The target is a HlyD family efflux transporter periplasmic adaptor subunit from Salmonella enterica: MHGDKTITYTALFDTDVKYIESKTGVILKNKKVYSLDDEVLKKDEDVLELKERVLNNRLSRARKNVTTTREGLKKGFLAESDLDEAEQSLYELIIQEKENRKNIDVLNKKKSHLSLTVPGYFIIRNSFVYCNAYLKAGDDIVTVEFLNTLQVDVKTDPVQLSALKTGSDITWRSLVSNKSGAGKVSYIKQDDDITSGFKKVVVSIPDEWREELINLVDTPFEVIFDDKTH

The starting design is a 77-residue minibinder: DVLEAILRFIRRFLREGRSVYLEQDGDNIYVYLTYREDGKYHFVAMARLSRYYRKNARAIARIFRKYIRLALRRRRR

The two are predicted to dock like this:
Amino acid sequence: MHGDKTITYTALFDTDVKYIESKTGVILKNKKVYSLDDEVLKKDEDVLELKERVLNNRLSRARKNVTTTREGLKKGFLAESDLDEAEQSLYELIIQEKENRKNIDVLNKKKSHLSLTVPGYFIIRNSFVYCNAYLKAGDDIVTVEFLNTLQVDVKTDPVQLSALKTGSDITWRSLVSNKSGAGKVSYIKQDDDITSGFKKVVVSIPDEWREELINLVDTPFEVIFDDKTH
Amino acid sequence: DVLEAILRFIRRFLREGRSVYLEQDGDNIYVYLTYREDGKYHFVAMARLSRYYRKNARAIARIFRKYIRLALRRRRR
């Protein structure tokens, strides 16, 4: 029995590890897994926010200048070249502000990768770092298996599979606790070894069982299928 | 050793006319048992056992033997 997905988290940029959960291979719930140093990003954020405020003030004045110049052109006080000049100045500031917004967006993406806190049940399968380790962009931090859905994979002969399909009713049973219950086939996929000719059948355990069965992750389960009913 | 204990057990299971499927993916050993009893198919799955327990070979062997023996006791013999 295992969880629904496994994700390897990587560093998006060069930084240091401030915190890493040391408990690997055990079931955790609602816990912070890691955090990275943000000191450089905070300094960059302060600069970009100041630039944005300055650019917005300049844009406001440039928009008013275009409006005033346009009115003066209509009244015959100004030449068309004066309006062209005002519009060119406004356009240059628009470009600068859009570029600063892009830099803010990049920084916000980096900020969203500064830490990982996992809601619900999970297991840290691998840790590639220690506290205070230096990371380069692309370095692996941790591999996490999420336990939002508990699943059992079984191999079946195609002949045995003829009646077994997605949505089929099955009985699951823990071989450790002898607990059992109803379940359904979630999907059927090709075996990783395509030469075997077998298929993998993925059975989901109903969510109401999660709290009772969570400590049985990685333990063997039995799936029972009554071929006369499905 | 652990692998030899697993292989001896699987040979015994096969001699009793039961189906066993083995898969190795790197350091992970997967064992799938299939049998019929009273008109029902029984599929037994062990996943990623060797990867999870590779630091403790005795614990791996004990768990593997325990779980396979539990599956065998569900038979009528």
């Amino acid at each position: 029995m295992h969880g629904d997905k496994t994700i390897t988290y990587t560093a998006l940029f060069d930084t240091d590890v401030k915190y890493i959960e040391s408990k690997t291979g055990v079931i955790l719930k609602n816990k912070k897994v890691y955090s990275l140093d943000d000191e450089v990003l905070k300094k960059d954020e302060d600069v970009l926010e100041l630039k944005e405020r300055v650019l917005n003030n300049r844009l406001s004045r440039a928009r008013k200048n275009v409006t005033t110049t346009r009115e003066g052109l209509k009244k015959g006080f100004l030449a068309e070249s004066d309006l062209d000049e005002a519009e060119q100045s406004l356009y240059e500031l628009i470009i600068q502000e859009k570029e600063n917004r892009k830099n803010i967006d990049v920084l916000n993406k980096k900020k969203s990768h500064l830490s990982l806190t996992v809601p619900g049940y999970f297991i840290i399968r691998n840790s590639f770092v220690y506290c205070n380790a230096y990371l380069k962009a692309g370095d692996d931090i941790v591999t996490v298996e999420f336990l939002n859905t508990l699943q059992v994979d079984v191999k079946t002969d195609p002949v045995q599979l003829s009646a077994l399909k997605t949505g089929s009713d099955i009985t699951w049973r823990s071989l450790v606790s002898n607990k059992s219950g109803a379940g359904k086939v979630s999907y059927i996929k090709q075996d990783d070894d395509i030469t075997s000719g077998f298929k993998k059948v993925v059975v989901s355990i109903p969510d109401e069982w999660r709290e009772e069965l969570i400590n049985l992750v990685d333990t063997p389960f039995e799936v029972i299928f009554d071929d006369k009913t499905h | 050793d652990v692998l030899e204990a697993i292989l001896r057990f699987i040979r015994r299971f096969l001699r009793e006319g039961r189906s066993v499927y083995l898969e190795q993916d790197g350091d992970n050993i997967y064992v799938y048992l299939t049998y019929r009893e009273d008109g029902k198919y029984h599929f037994v799955a062990m996943a990623r056992l060797s990867r999870y327990y590779r630091k403790n070979a005795r614990a791996i062997a004990r768990i593997f033997r325990k779980y396979i023996r539990l599956a065998l006791r569900r038979r009528r013999r």

The site centres on a target strand that pairs with the binder's third strand: binder Tyr41, Phe43 and Ala45 make backbone hydrogen bonds to target Phe225, Val223 and Phe221. Alongside, binder Phe43 rests against target Val154 and Thr156, and binder Glu23, Arg36 and Arg48 form salt bridges to target Lys155, Asp227 and Glu145. All structures and effects on binding described here come from computation, not experiment.

## Mutant 1: Tyr32Ile

Tyr32Ile, in the second strand, leaves the design about as likely to bind, by the model. The tyrosine lies against target Val154 and Lys155, while isoleucine keeps Lys155 and exchanges Val154 for Phe198. One hydrophobic contact may compensate for the other. The starting design remains the running best.

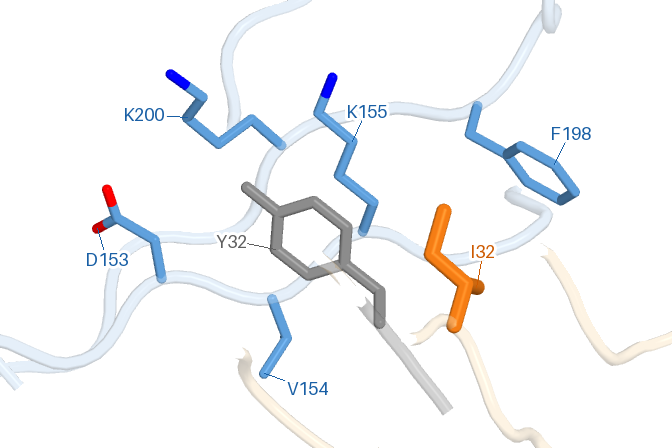
Tyr32Ile, with the old side chain in gray, the new one in orange, and target residues including Val154, Lys155 and Phe198 in blue. In every panel, a dashed line is a polar contact in that particular model; the discussion ignores those that don't recur across predictions.

## Mutant 2: Ala71Gln/Arg74Gln

Ala71Gln/Arg74Gln makes no appreciable difference to the predicted likelihood of binding and is not kept. Neither original residue, both in the second helix, holds a steady contact with the target. The mutant cannot be placed reliably, so what the glutamines do is unknown.

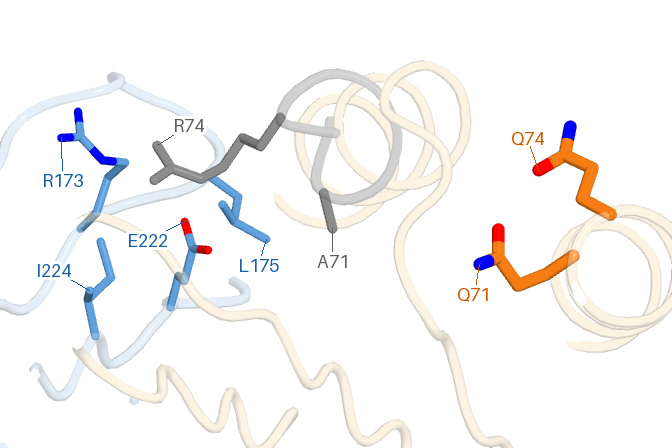
Ala71Gln/Arg74Gln laid onto the earlier design's pose, with target Arg173, Leu175, Glu222 and Ile224.

## Mutant 3: Tyr67Glu

With Tyr67Glu, also in the second helix, the model finds binding about as likely as before. The tyrosine only grazes target Leu175 and the glutamate finds no lasting partner, so little seems to be at stake. The running best is unchanged.

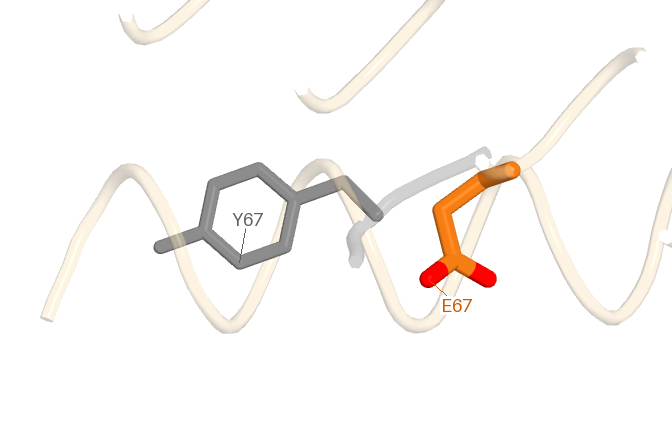
Tyr67Glu, with the old binder laid onto the new pose and no target residue near enough to draw.

## Mutant 4: Val20Pro/Met46Leu

Val20Pro/Met46Leu is more likely to bind, by the model, and becomes the running best. Loop position 20 has no steady target contact before or after. In the third strand, Leu46 touches target Pro220 more lightly than methionine does.

The binder also shifts on the target, bringing its Asp25 into a salt bridge with target Lys200, its Arg48 against target His2 and its Tyr52 against target Asn126. This repositioning may explain the gain, but neither replacement can be credited alone.

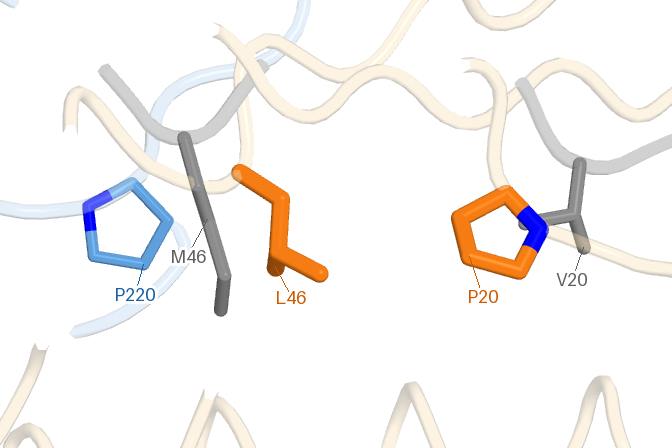
Val20Pro/Met46Leu, with target Pro220.

## Mutant 5: Phe43Asn/Ala45Ser

The model rates Phe43Asn/Ala45Ser less likely to bind, and it is set aside. Both third-strand positions keep their backbone pairing and add a hydrogen bond, Asn43 to target Gln160 and Ser45 to the backbone of target Asp153. However, asparagine retains only Val154 of the phenylalanine's packing against target Val154, Thr156 and Leu161. Polar groups must shed water to pair up, so the new bonds may not repay the lost packing.

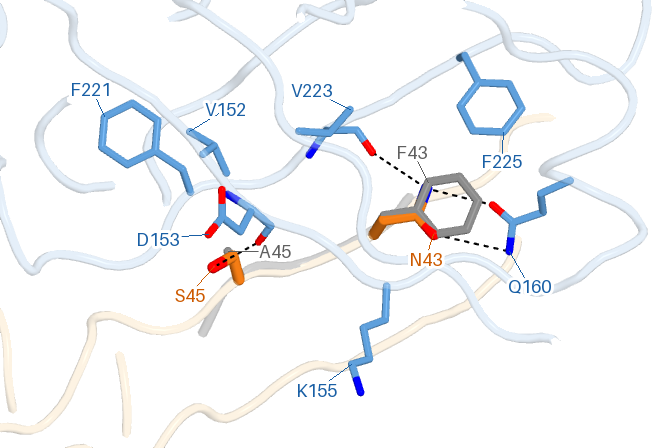
Phe43Asn/Ala45Ser, with target residues including Asp153, Gln160, Phe221 and Val223.

## Mutant 6: Arg51Asn

Arg51Asn makes the design far more likely to bind, by the model, and joins Val20Pro/Met46Leu in the running best. The loop arginine has no steady target contact, whereas asparagine brushes target Arg125. Removing a positive charge near that arginine plausibly eases repulsion. Elsewhere, binder Phe9 and Phe13, in the first helix, settle against target Val176 and Leu175, which may outweigh losses such as the hydrogen bond from binder Tyr35 to target Glu222.

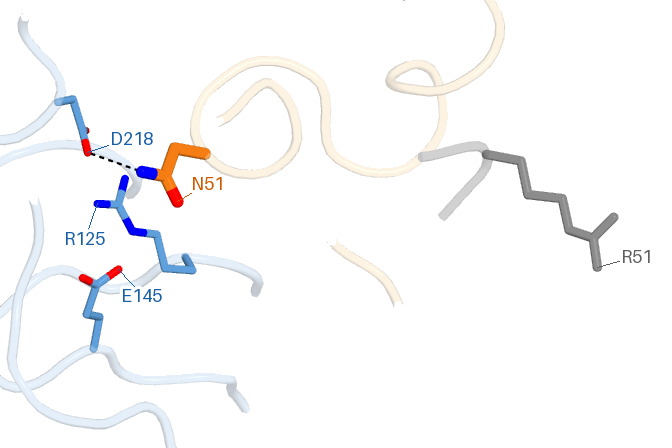
Arg51Asn, with the old binder laid onto the new pose, and target Arg125, Glu145 and Asp218.

## Mutant 7: Arg36Lys/Val44Ile

Predicted binding becomes far less likely with Arg36Lys/Val44Ile, so neither replacement is kept. In the running best, second-strand Arg36 has no steady partner, and lysine only skims target His230. Third-strand position 44 lies against target Glu222 as either valine or isoleucine. These small differences do not explain so large a drop.

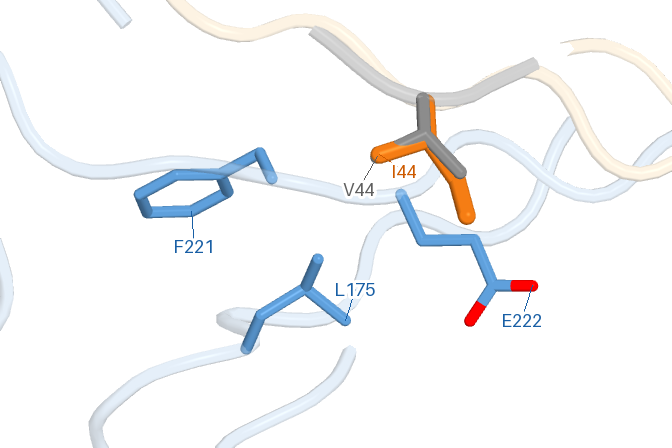
Val44Ile, with target Leu175, Phe221 and Glu222.

## Mutant 8: Tyr21Glu

Tyr21Glu, in the first strand, is much less likely to bind in the model and is dropped. The tyrosine lightly touches target Lys155, while glutamate lies against target Phe198, an aromatic surface that offers its charge little compensation. Binder Phe9 and Phe13 also lose their hold on target Val176 and Leu175. Either effect could contribute.

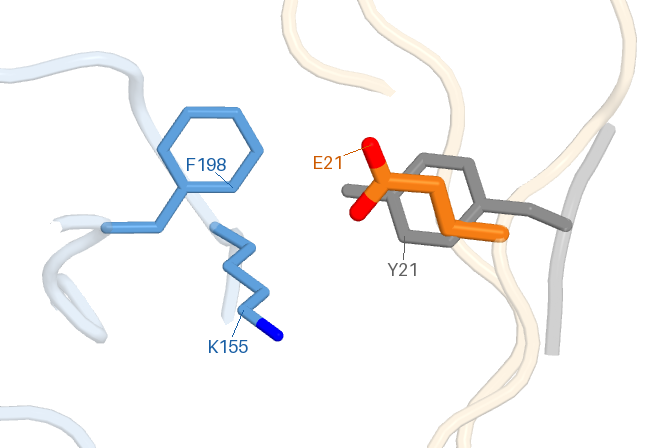
Tyr21Glu, with target Lys155 and Phe198.

## Mutant 9: Phe43Leu/Ser50Pro

By the model, Phe43Leu/Ser50Pro is far less likely to bind, and the running best stands. Leu43 keeps the backbone bond to target Val223 and the contact with Val154, but its side chain trades Thr156 and Val223 for Phe225. Loop position 50 has no steady target contact in either form. The packing of binder Phe9 and Phe13 disappears, a possible cause that this pair cannot assign to one replacement.

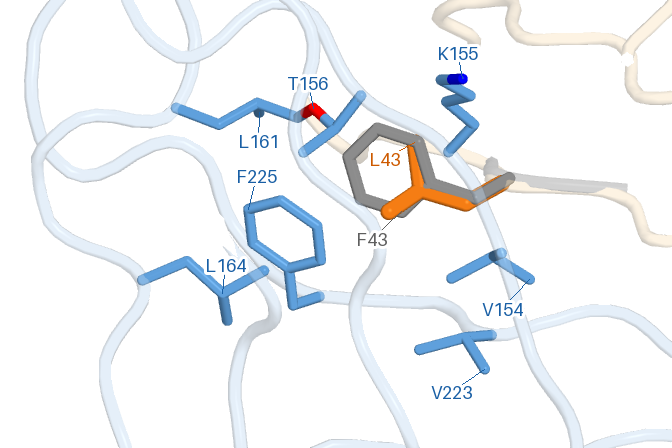
Phe43Leu, with target residues including Val154, Thr156, Val223 and Phe225.

## Mutant 10: Tyr21Glu/Lys40Arg

Tyr21Glu/Lys40Arg comes out far less likely to bind in the model and is discarded. In the running best, Tyr21 grazes target Lys155, and third-strand Lys40 lies along target Ile224 and Asp226. The mutant's placement is too uncertain to read new contacts. Tyr21Glu is already costly alone, so this says little about the arginine.

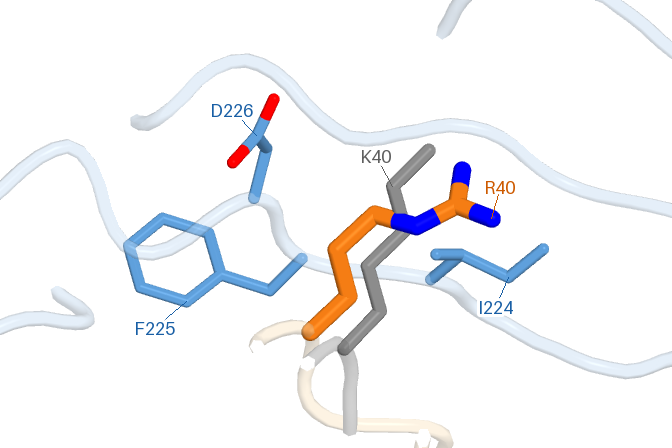
Lys40Arg, with target Ile224, Phe225 and Asp226.

## Mutant 11: Phe43Leu

On its own, Phe43Leu makes predicted binding far less likely, and the mutant is not adopted. Leucine again holds the strand pairing and meets target Val154 and Phe225, giving up the ring's packing against Thr156 and Val223. Binder Phe9 loses target Val176, and binder Lys40 loses target Asp226. In this sequence, the smaller side chain may alter how the wider interface sits.

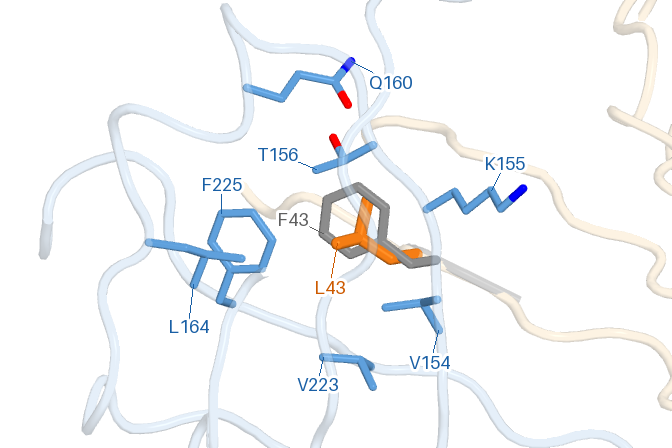
Phe43Leu, with target residues including Val154, Thr156, Gln160 and Phe225.

## Mutant 12: Tyr30Asn/Lys40Arg

The model finds Tyr30Asn/Lys40Arg much less likely to bind, leaving the running best in place. Second-strand Tyr30 brushes target Asp153 and Lys200, but the shorter asparagine makes no steady contact. Arg40 keeps the lysine's partners, target Ile224 and Asp226. The cost may lie elsewhere: binder Phe9 and Phe13 lose their packing, and binder Glu23 takes over from Asp25 in the salt bridge to target Lys200.

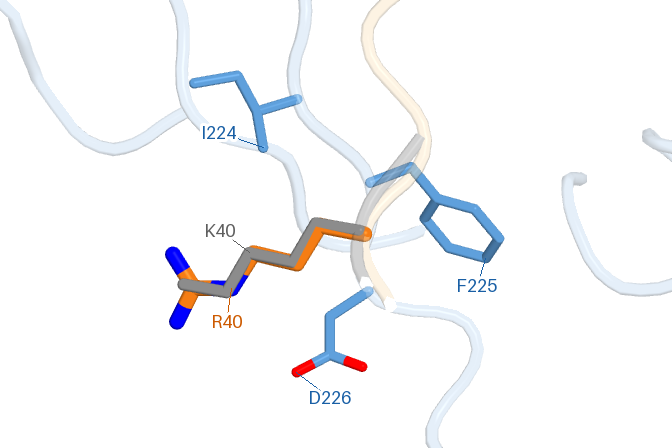
Lys40Arg, beside target Ile224, Phe225 and Asp226.

## Mutant 13: Lys40Arg

Lys40Arg alone is far less likely to bind, by the model, and is rejected. Lysine's fit against target Ile224 and Asp226 gives way to a complex with no dependable arrangement. Since the charge is the same, arginine's bulkier tip may be responsible, though no contacts confirm this. All three mutants carrying it fare badly.

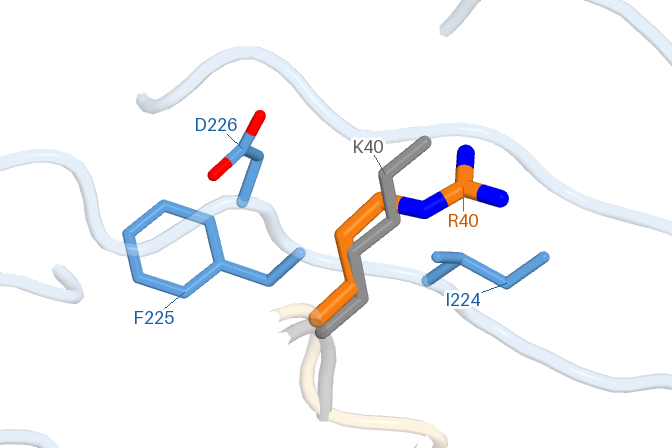
Lys40Arg, shown with target Ile224, Phe225 and Asp226.

## Mutant 14: Ala45Lys/Leu46Phe

With Ala45Lys/Leu46Phe, the computed likelihood of binding falls sharply, and the pair is left behind. Binder Ala45 pairs with the backbone of target Phe221, and Leu46 lightly touches target Leu175 and Pro220. Larger side chains might crowd the paired strands, but the mutant cannot be positioned well enough to tell.

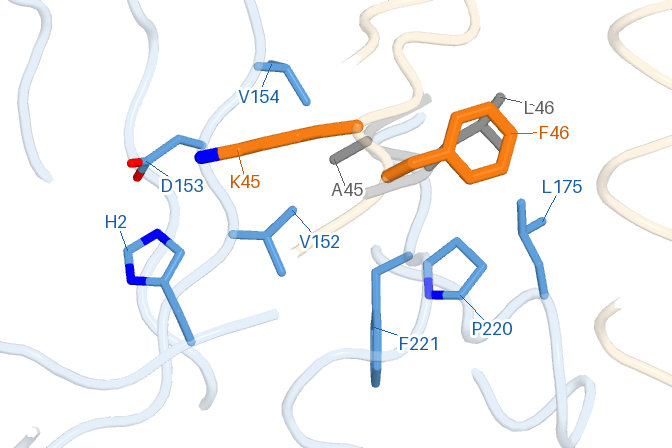
Ala45Lys/Leu46Phe, with target residues including Asp153, Leu175, Pro220 and Phe221.

## Mutant 15: Tyr35Arg/Tyr41Ile

Tyr35Arg/Tyr41Ile is predicted to be far less likely to bind and is not carried forward. Second-strand Tyr35 only skims target Glu222, whereas third-strand Tyr41 rests against target Gln160 and Asp227 and pairs with Phe225. Losing the Tyr41 ring is a plausible cost, but the replacements are not separated and the new geometry is uncertain.

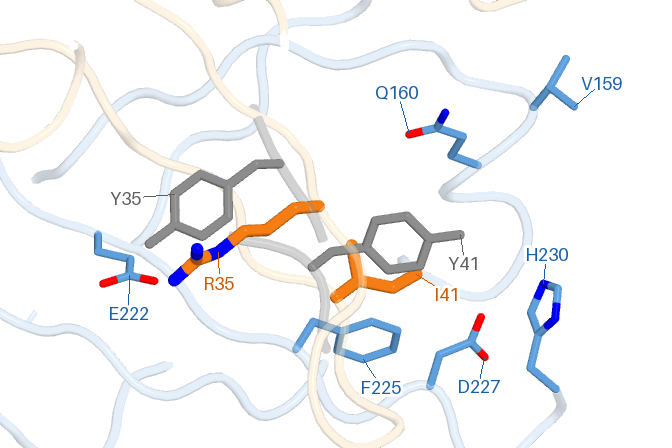
Tyr35Arg/Tyr41Ile, with target residues including Gln160, Glu222, Phe225 and Asp227.

## Mutant 16: Thr34Leu/Tyr52Phe

For Thr34Leu/Tyr52Phe, the model makes binding much less likely, so the running best holds. Second-strand Thr34 grazes target Lys155, and loop residue Tyr52 has no steady partner. Each replacement removes a hydroxyl group, but without a trustworthy structure for the mutant, the contacts leave the drop unexplained.

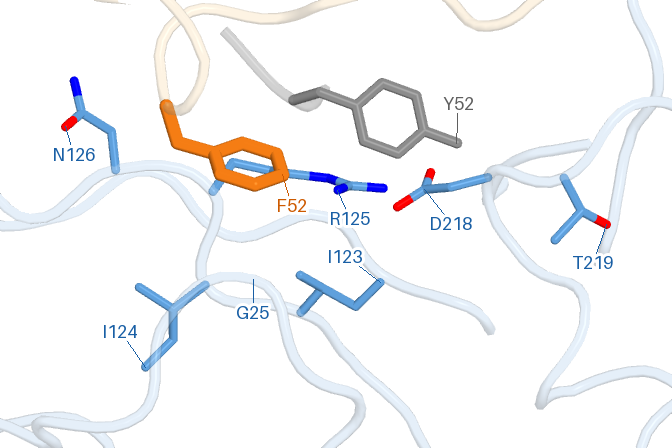
Tyr52Phe laid onto the earlier design's pose, with target residues including Arg125, Asn126 and Asp218.

## Mutant 17: Arg12Gln/Phe43Leu

Arg12Gln/Phe43Leu is more likely to bind, by the model, and becomes the running best. Position 12, in the first helix, has no steady target contact as either residue. Leu43 again trades packing on target Thr156 and Val223 for Phe225, keeping Val154 and the strand pairing. Binder Gly39 adds a backbone hydrogen bond to target Asp227, binder Arg36 forms a salt bridge to the same residue, and binder Tyr41 gains contact with target Phe225.

Only Arg12Gln distinguishes this mutant from Phe43Leu alone, so it accounts for the reversal when leucine is present. Its effect appears indirect, perhaps letting the strand pairing extend while binder Phe9 stays on target Val176. Whether it would help without the leucine is untested.

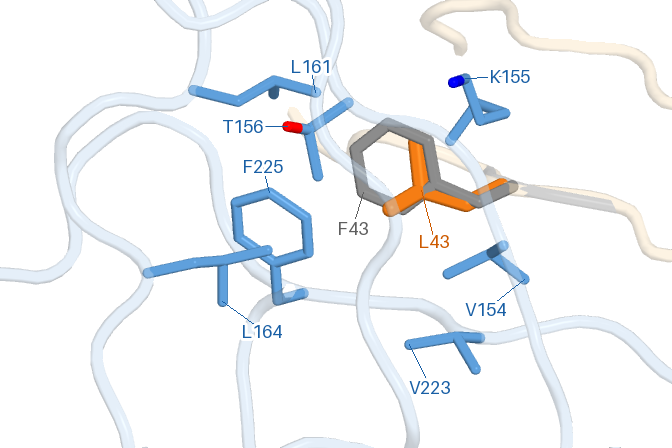
Phe43Leu, with target residues including Val154, Leu161, Val223 and Phe225.

## What the target asks of a binder

The best design overall carries Arg12Gln/Val20Pro/Phe43Leu/Met46Leu/Arg51Asn and is far more likely to bind than the start, by the model: DVLEAILRFIRQFLREGRSPYLEQDGDNIYVYLTYREDGKYHLVALARLSNYYRKNARAIARIFRKYIRLALRRRRR

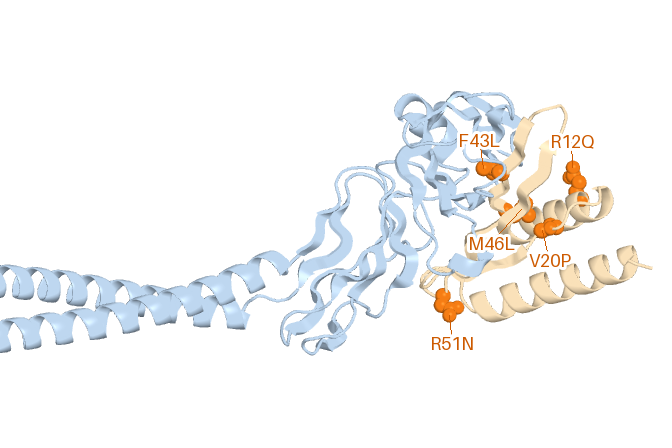
The whole final complex, with the target in pale blue, the binder in pale orange and the side chains that differ from the start as orange spheres.

The predictions favor a binder that pairs its backbone with target residues 221 to 227, here through Gly39, Tyr41, Leu43 and Ala45. Along this stretch they prefer lysine to arginine at binder position 40, and a hydrophobic side chain at 43 against target Val154, with leucine succeeding only alongside Gln12. Tyrosine at 41, alanine at 45 and leucine at 46 are sensible to retain, though that evidence comes from paired replacements.

Beside the strand, the favored designs set the aromatic rings of binder Phe9 and Phe13 against target Leu175 and Val176, packing that several of the poor mutants lose. They carry a neutral asparagine at position 51, near target Arg125, and match charges around the site: binder Glu23 with target Lys155, Asp25 with Lys200, and Arg48 with Glu145.

The predictions argue against arginine at binder position 40 or 51 and glutamate at 21, and less firmly against a polar residue at 43 or bulky ones at 45 and 46. Even a conservative replacement needs judging in the sequence that will carry it.